The site considered here is chemically mixed. A greasy strand edge and a large exposed aromatic ring lie close to a cluster of positively charged side chains, with a few acidic and small polar groups at the margins. A binder has to cover the nonpolar patch without burying unpaired charge, and has to answer the basic cluster with acids placed where they can reach it. The target is the Spx/MgsR family RNA polymerase-binding regulatory protein from Enterococcus faecium, and the binder is an 81-residue minibinder.

Target sequence: MMIKLYTGSGCSSSRRAKRWLIVHDIPFIEQNLIRQPLTKNEFIHLLKLTNNGVTEMLSTHSISYKNLVHRIDELSLSELYIEIRTSPSLLKKPIIYDQSAKQSSP

Starting binder sequence: SKAEEELEKELERLFLLAFGKFASDFDGIDSDEALEKMFKIVQDKVREKFEASGRLSEESEKILESLFKEMLEEEKKERNQ

Co-folded model of the target and the binder:
């Protein structure tokens, strides 16, 4: 029953998600990615929840992504995590994670 | 009742999760038409999930419509009034 909301600064979609949680009295924990970036373990955990891999997590229209796309297939997960830490604009925001459903569902 | 409250809470959470998957495509867009399309996409995704699991009902449809209308009214209120 716990929502984790990962937010970005100046992001209208992050504001809308937060408003939804507040208006509906849904308990959540907010993590502003500028103040508290994803840990590597958090990144790997969220990646496992994707259906089509890390590209689902990336802002493919961002300049940071366009600068990375030519070599993204050559990067290990650790290297990709470092790129995300270096250029936080690579991540889509918000990231909304339901911790109560994090157990494997088929 | 309690069962209805649990269903509503579940649909509210699913609405949010679906919103998270699509909202970044609409970041910075404030037109009423674009926001309505976004919330309709979110609603349709939640409906698909309930339908696939055999849980779609008249009750769940009423809640889905209520959530869509509520979100749209909140956006209109914030922008115009």
């Amino acid at each position: 029953m716990m929502i984790k909301l990962y937010t970005g600064s100046g992001c209208s979609s992050s504001r809308r998600a937060k408003r939804w949680l507040i208006v509906h009295d849904i308990p959540f924990i907010e993590q502003n990615l500028i103040r508290q970036p994803l840990t590597k373990n958090e990144f790997i955990h969220l990646l496992k929840l994707t259906n089509n891999g890390v590209t689902e997590m990336l802002s493919t229209h961002s300049i940071s992504y366009k600068n990375l796309v030519h070599r993204i297939d050559e990067l290990s997960l650790s290297e990709l995590y470092i790129e995300i830490r270096t250029s936080p604009s690579l991540l889509k925001k918000p990231i909304i994670y339901d911790q109560s459903a994090k157990q494997s569902s088929p | 009742s309690k069962a209805e409250e649990e269903l509503e809470k579940e649909l509210e959470r699913l609405f949010l999760l679906a919103f998270g998957k699509f909202a970044s495509d609409f970041d910075g867009i404030d037109s009423d038409e674009a926001l309505e399309k976004m919330f309709k996409i979110v609603q349709d995704k939640v409906r698909e999930k309930f339908e696939a699991s055999g849980r779609l009902s008249e009750e769940s449809e009423k809640i889905l419509e209520s959530l869509f209308k509520e979100m749209l009214e909140e956006e209109k209120k914030e922008r115009n009034q």

Every structure and every effect on binding described below is computed; plausible as they may be, none has been measured.

On the target, W20 and H24 lie on a helix that also carries R15, R16 and R19, while I3, I96 and D98 belong to neighbouring strands. In the starting model, helix 1 of the binder lays L16 and L17 against the strands and F15 against W20, and its R13 forms a salt bridge with the target's D98. Binder helix 3 adds L67 and M71 against W20, and pairs E75 with R16 and E78 with R19. This design is the first reference, and each step is compared with the reference current at that point.

The first step joins two substitutions on binder helix 1, L16A + F19V. L16 sits among the target's I3, A17, W20, L21 and I96, and F19 rests on S13, R16 and A17. When L16A + F19V is modeled, the complex with the target is predicted to be destabilized, and the reference stands. The new pair has no reliably placed contacts to compare. Both changes trim nonpolar bulk, which may together leave the greasy surface less well covered.

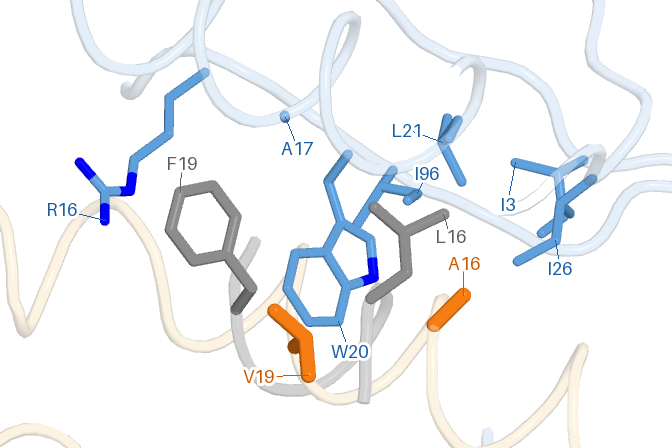
L16A and F19V on the binder, with the old side chains in gray, the new ones in orange and target residues including I3, A17, W20 and I96 in blue. Dashes in these pictures mark polar contacts in a single prediction; the text counts only contacts that most of the models share.

The second step is D30S, in the loop after helix 1, where D30 makes only marginal contact with the target's R16. The predicted outcome of D30S is a loss of binding to the target, so D30 is kept. The model gives S30 no dependable position. Serine removes a negative charge near an arginine, but so slight a contact does not really explain the loss.

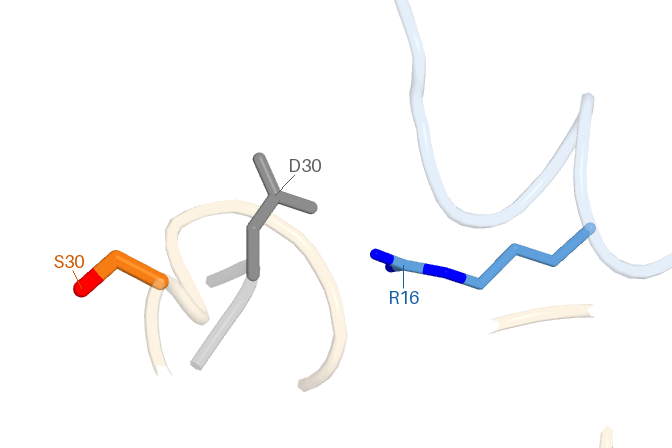
D30S laid onto the pose of the earlier design, with the target's R16.

The third step combines F15Y on helix 1 with I29V in the loop. F15 lies against the target's W20, and the backbone of I29 hydrogen-bonds to R16. Scoring of F15Y + I29V against the target places its predicted binding below the reference, which is unchanged. Neither new residue can be placed with confidence. The added hydroxyl of tyrosine may suit the nonpolar setting beside W20 less well, though the pair does not separate the two effects.

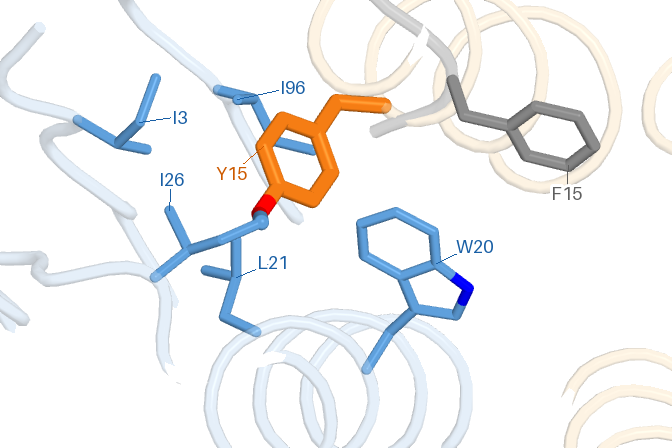
F15Y on the binder, with the target's I3, W20, L21, I26 and I96.

The fourth step is E12A, on helix 1. E12 packs on the target's H24 and hydrogen-bonds to it, while its backbone hydrogen-bonds to W20. When E12A is modeled, the complex with the target is predicted to be strongly stabilized, and E12A is carried forward into a new reference. A12 keeps the backbone bond and now packs on both W20 and H24. The pose shifts: the binder's K9 gains a salt bridge with the target's D25 and R13 reaches I26, while F19 leaves R16 and A17, and A23 loses a backbone hydrogen bond to S13. A small, uncharged side chain probably sits more easily against these two rings than a carboxylate does.

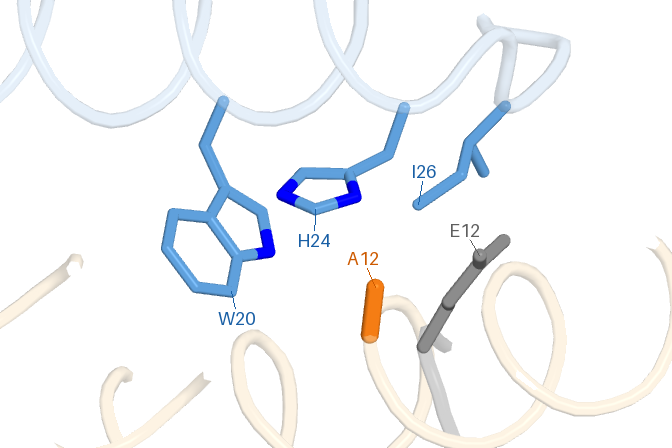
E12A on the binder, with the target's W20, H24 and I26.

The next step is E70D, on helix 3, where E70 packs on the target's W20 and hydrogen-bonds to H24. The predicted outcome of E70D is a loss of binding to the target, and E70 stays. D70 still packs on W20 but no longer bonds to H24. The likely reason is length, since aspartate carries the same charge on a shorter side chain.

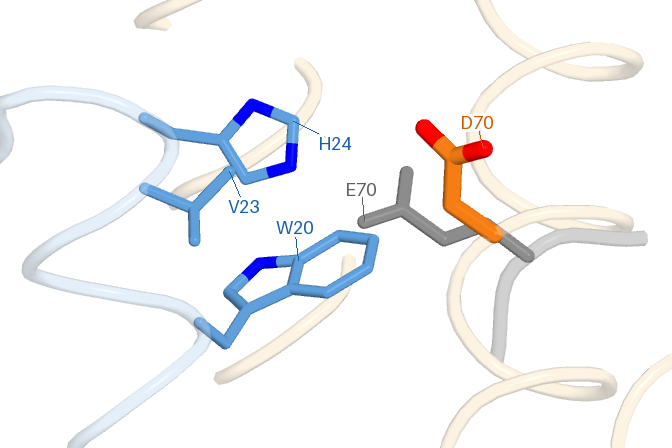
E70D on the binder, with the target's W20, V23 and H24.

A12F + E75F follows, one substitution on helix 1 and one on helix 3. A12 packs on the target's W20 and H24, with its backbone bonded to W20, and E75 forms a salt bridge with R16. Scoring of A12F + E75F against the target places its predicted binding far below the reference, which is retained. No trustworthy contacts emerge for either phenylalanine. The pair puts a bulky ring where a small residue fits and removes a negative charge facing an arginine; either change could contribute.

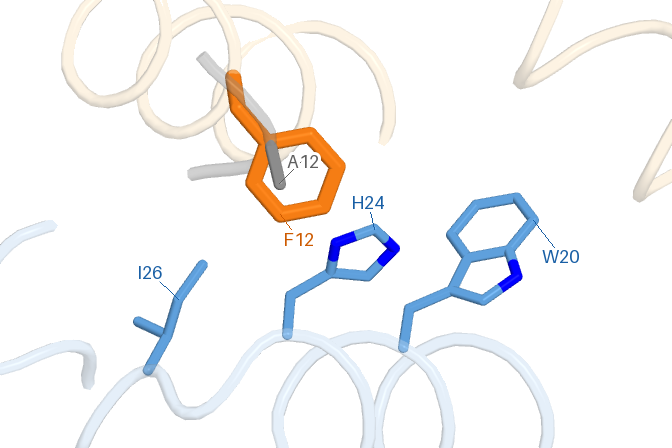
A12F on the binder, with the target's W20, H24 and I26.

The following step pairs F15H with G20W, both on helix 1. F15 packs on the target's W20, and the binder's G20 only grazes I96. When F15H + G20W is modeled, the complex with the target is predicted to be heavily destabilized, and neither substitution is kept. The binder's new tryptophan packs on the target's S13, A17, P94 and I96, but H15 holds no lasting contact and E78 loses its salt bridge with R19. Histidine, smaller and more polar than phenylalanine, may be a poor partner for the target's tryptophan, and the new contacts do not make up the difference.

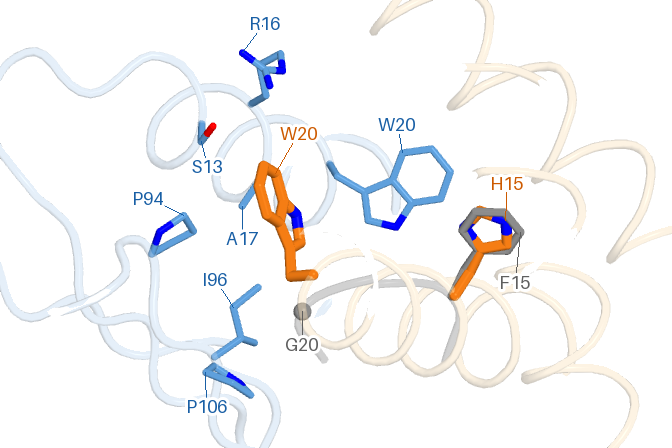
F15H and G20W on the binder, with target residues including S13, A17, W20, P94 and I96.

F19Y is tried next, alone. Since the pose shifted with E12A, F19 on helix 1 has no lasting contact with the target. The predicted outcome of F19Y is no real change in binding to the target, and F19 remains in the reference. Y19 comes only marginally close to the target's S13 and R16, so a hydroxyl added here has little to act on.

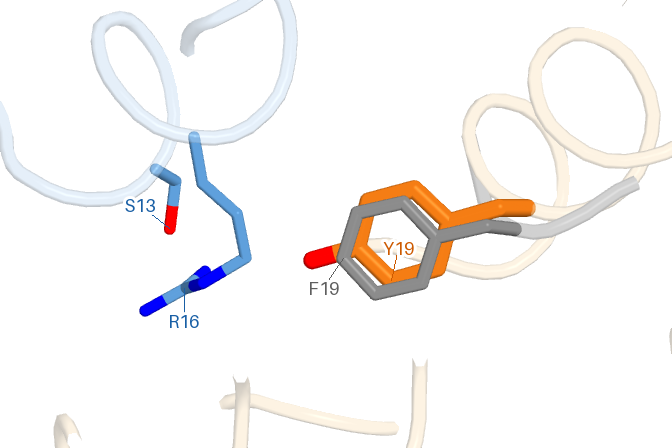
F19Y on the binder, with the target's S13 and R16.

The next step, L16A + L17I, changes two neighbours on helix 1. L16 packs on the target's A17, W20, L21 and I96, and L17 on I3 and D98. Scoring of L16A + L17I against the target places its predicted binding level with the reference, which is left as it is. A16 keeps only L21, and I17 only I3. The contacts shrink without a matching predicted cost, and they do not show why.

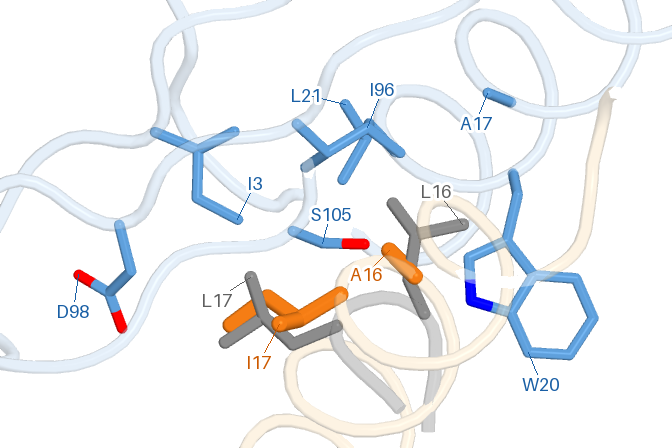
L16A and L17I on the binder, with target residues including I3, W20, L21, I96 and D98.

S24D comes next, near the end of helix 1, where S24 just brushes the target's K92. When S24D is modeled, the complex with the target is predicted to be unaffected, and S24 is retained. D24 does gain contacts: it hydrogen-bonds to S59 and packs on S59 and K92. An acid beside a lysine is sensible chemistry, but at this exposed margin it may add little by itself.

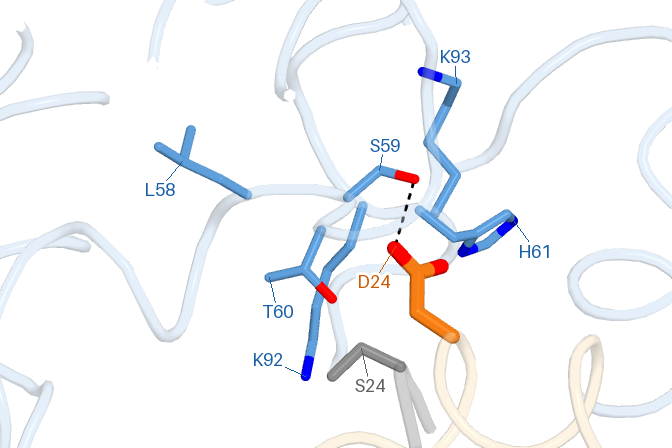
S24D on the binder, with target residues including S59, K92 and K93.

The step after that is L17M + K21G, again on helix 1. L17 packs on the target's I3 and D98, while K21 has no lasting contact. The predicted outcome of L17M + K21G is a loss of binding to the target, and the reference holds. M17 packs on I96, D98 and S104, and the backbones of M17 and G21 both hydrogen-bond to S105, but the contact with I3 is gone. The new contacts outnumber the old, so contacts alone do not explain the loss.

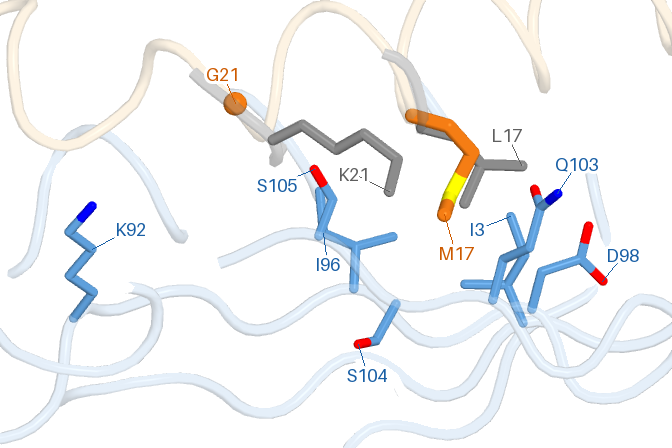
L17M and K21G on the binder, with target residues including I3, I96, D98, S104 and S105.

A12E + L67I then returns glutamate to position 12 and alters helix 3. A12 packs on the target's W20 and H24 and bonds to W20 through its backbone; L67 packs on W20. Scoring of A12E + L67I against the target places its predicted binding far below the reference, so A12 and L67 stay. E12 and I67 still pack on their old partners, but the backbone bond to W20 is lost and the pose shifts. K9 gives up its salt bridge with the target's D25 and R13 leaves I3, while F19 regains R16 and A17, and the backbone of A23 regains S13. The result agrees with the earlier gain from E12A, again suggesting that a charge is unwelcome beside the two rings.

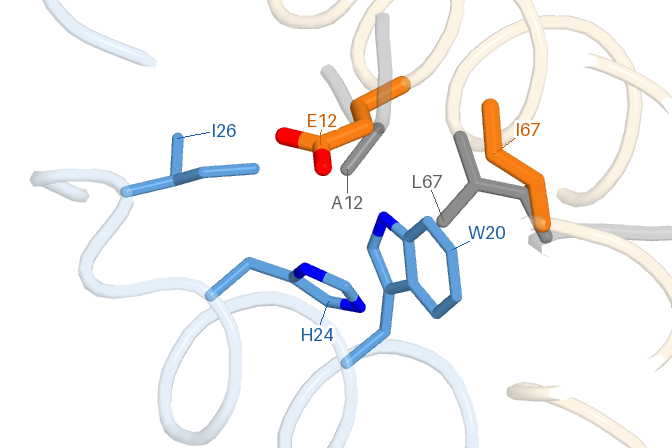
A12E and L67I on the binder, with the target's W20, H24 and I26.

R13N is the next substitution, made alone on helix 1. R13 packs on the target's M1, I3 and I26 and forms a salt bridge with D98. When R13N is modeled, the complex with the target is predicted to be severely destabilized, and R13 is retained. N13 packs only on I26. Asparagine is shorter and uncharged, so it cannot replace the salt bridge, which probably accounts for much of the loss.

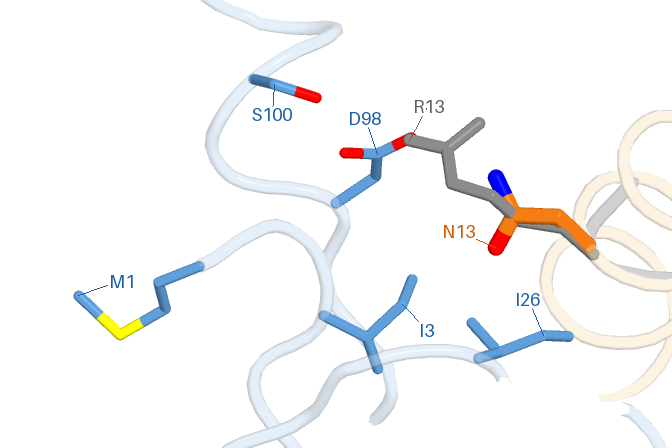
R13N on the binder, with target residues including M1, I3, I26 and D98.

The next step is L16Y + D27L. L16 on helix 1 packs on the target's A17, W20, L21 and I96; D27, in the loop, makes slight contact with H61. The predicted outcome of L16Y + D27L is a large loss of binding to the target, and the reference is unchanged. No firm contacts can be assigned to either new residue. The pair adds bulk and a hydroxyl at a nonpolar contact and puts a greasy side chain in place of an acid, and the two effects cannot be told apart.

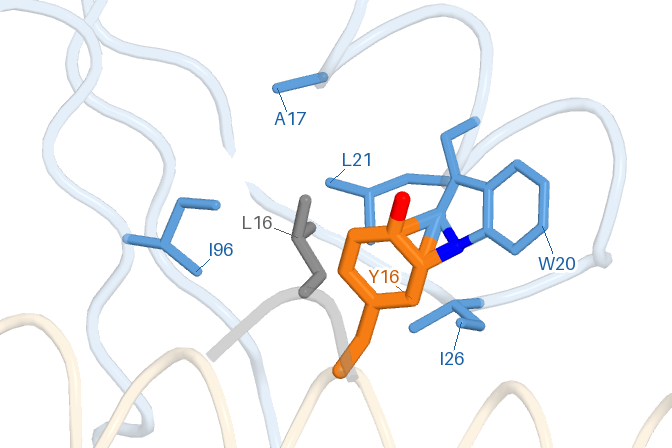
L16Y on the binder, with the target's A17, W20, L21, I26 and I96.

The same two positions change again in L16A + D27E, starting from the same contacts. Scoring of L16A + D27E against the target places its predicted binding above the reference, by a plain margin, and both substitutions are carried forward. A16 keeps only L21, while E27 hydrogen-bonds to the target's S13. F19 now packs on S13 and A17, though E78 no longer packs on R16. The longer acid may reach S13 where aspartate does not, but the pair leaves the credit shared.

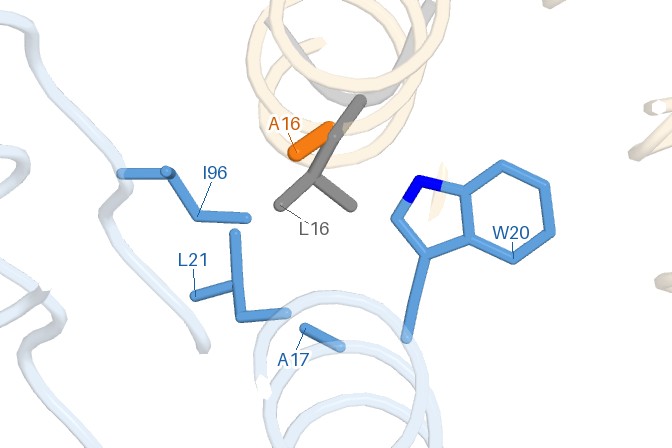
L16A on the binder, with the target's A17, W20, L21 and I96.

F19Y + S24D now brings together two substitutions met earlier, on the new reference. Here F19 packs on the target's S13, R16 and A17, and S24 on K92. When F19Y + S24D is modeled, the complex with the target is predicted to be stabilized, again plainly, and both join the reference. Y19 keeps S13 and A17 and hydrogen-bonds to R16; D24 hydrogen-bonds to S59 and packs on S59 and K92. K9 also gains I26, while the binder's own D25 loses a salt bridge with K92. Tyrosine can offer both a ring and a polar group beside R16, which may help now that position 19 lies against the target.

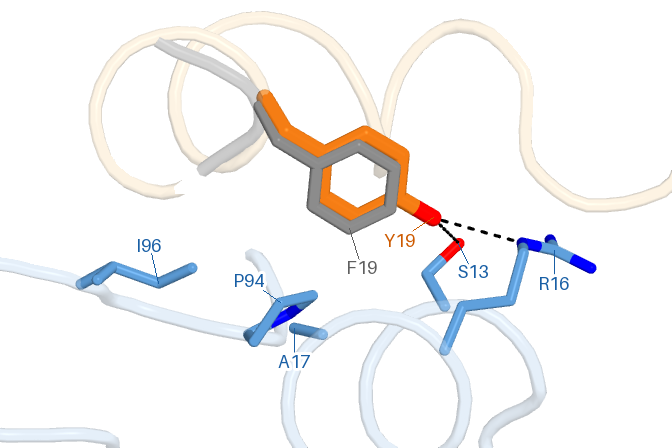
F19Y on the binder, with the target's S13, R16, A17, P94 and I96.

L17I + E75M is next. L17 on helix 1 packs on the target's I3, I96, Y97 and D98, and E75 on helix 3 packs on R16 and forms a salt bridge with it. The predicted outcome of L17I + E75M is no real change in binding to the target, and neither substitution is adopted. I17 keeps only I3, and M75 packs on R16 without the charge pairing. E78 takes up a salt bridge with R16, which may compensate for the missing acid.

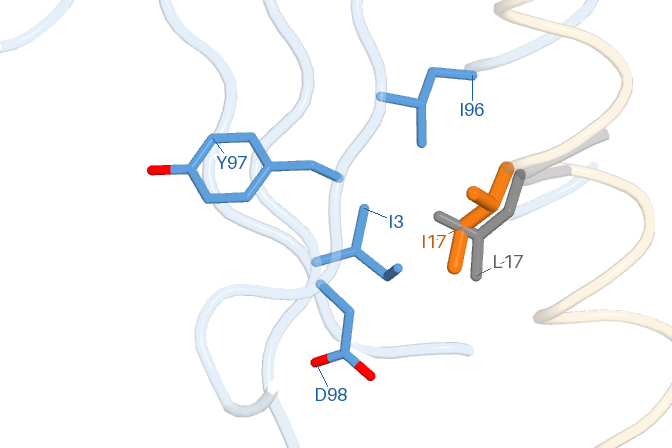
L17I on the binder, with the target's I3, I96, Y97 and D98.

The following step is Y19N + A23S, on helix 1. Y19 packs on the target's S13 and A17 and hydrogen-bonds to R16, while A23 is only loosely in touch with S13 and P94. Scoring of Y19N + A23S against the target places its predicted binding far below the reference, which keeps Y19 and A23. N19 has no lasting contact, S23 is as loosely placed as A23 was, and K9 loses I26. Asparagine has no ring to lay on this surface, a likely part of the loss.

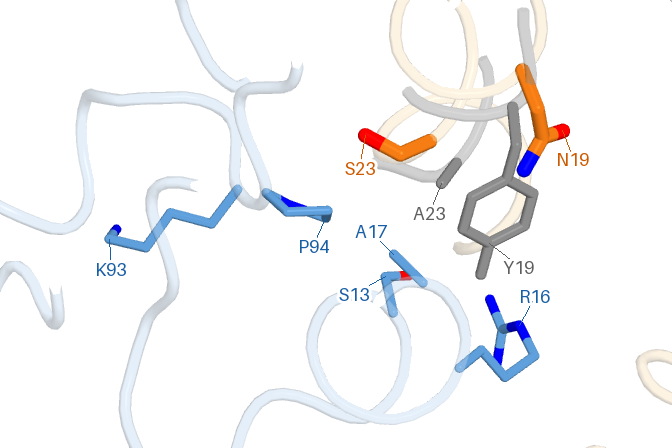
Y19N and A23S on the binder, with the target's S13, R16, A17, K93 and P94.

A12N + R13H changes two adjacent residues of helix 1. A12 packs on the target's W20 and H24, with its backbone bonded to W20; R13 packs on I3 and I26 and pairs with D98. When A12N + R13H is modeled, the complex with the target is predicted to be strongly destabilized, and the reference stands. N12 hydrogen-bonds to W20 and H24 and packs on H24 and I26, and H13 packs on M1, I3 and I26, but the salt bridge with D98 is gone. K9 loses its packing on the target's D25 and I26 and its bond to the D25 backbone, while E27 gains packing on C11 and S12, and the backbone of A23 bonds to S13. Losing the charge pairing with D98 is the likeliest common thread with R13N, though N12 may contribute.

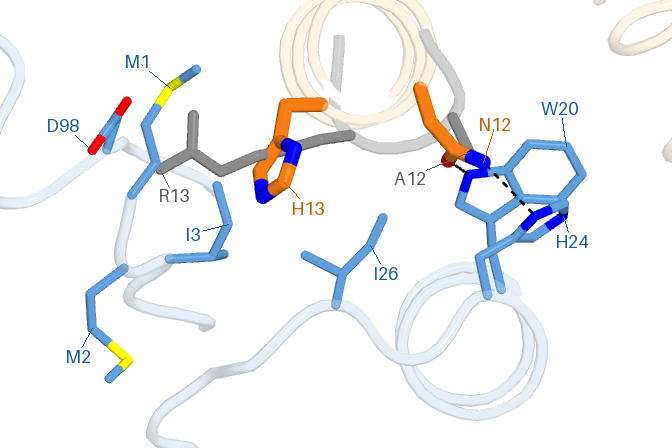
A12N and R13H on the binder, with target residues including I3, W20, H24, I26 and D98.

The best design overall is therefore the reference that carries E12A, L16A, D27E, F19Y and S24D. Its binding is predicted to be far better than that of the starting design, with a confidently modeled interface.

Final binder sequence: SKAEEELEKELARLFALAYGKFADDFEGIDSDEALEKMFKIVQDKVREKFEASGRLSEESEKILESLFKEMLEEEKKERNQ

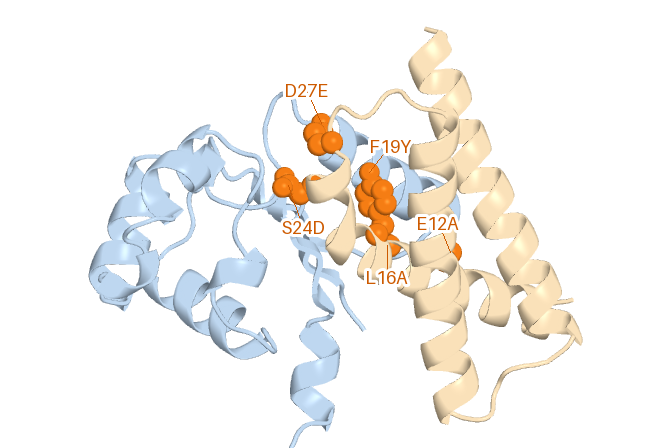
The whole final complex, with the target in pale blue, the binder in pale orange and the side chains that differ from the start as orange spheres.

For this target, the predictions favor a binder whose first helix carries most of the interface. Position 12, facing W20 and H24, favors a small nonpolar residue: alanine alone brings a large predicted gain over glutamate, and glutamate, phenylalanine and asparagine all appear in pairs that fall far behind it. Position 13 favors arginine, which can pair with D98 while packing on I3 and I26; asparagine alone is costly, and histidine fares badly alongside A12N. Position 15 favors phenylalanine against W20, although tyrosine and histidine were tried only with partners.

Position 16 accepts alanine in some settings, but its part in the gain with D27E is unresolved. Position 17 calls for a nonpolar side chain, and isoleucine is tolerated in two pairs. Position 19 favors tyrosine once it lies near R16, and position 24 an acid near S59 and K92; each is neutral alone in the earlier reference, and their later gain is shared. Position 27 favors an acid, preferably glutamate, that can reach S12 and S13, again on paired evidence.

On the third helix, position 70 favors glutamate over the shorter aspartate, to reach H24. Acids at 74, 75 and 78 suit the arginines R15, R16 and R19, although 75 tolerates methionine alongside L17I. L67 and M71 supply nonpolar cover for W20, and K9 pairs with the target's D25, but these roles are read from the model rather than isolated by substitution. In the loop, D30 is best kept, for reasons the contacts do not show. What the predictions advise against is charge or bulk at position 12, loss of the positive charge at 13, and a small polar residue in place of the ring at 19.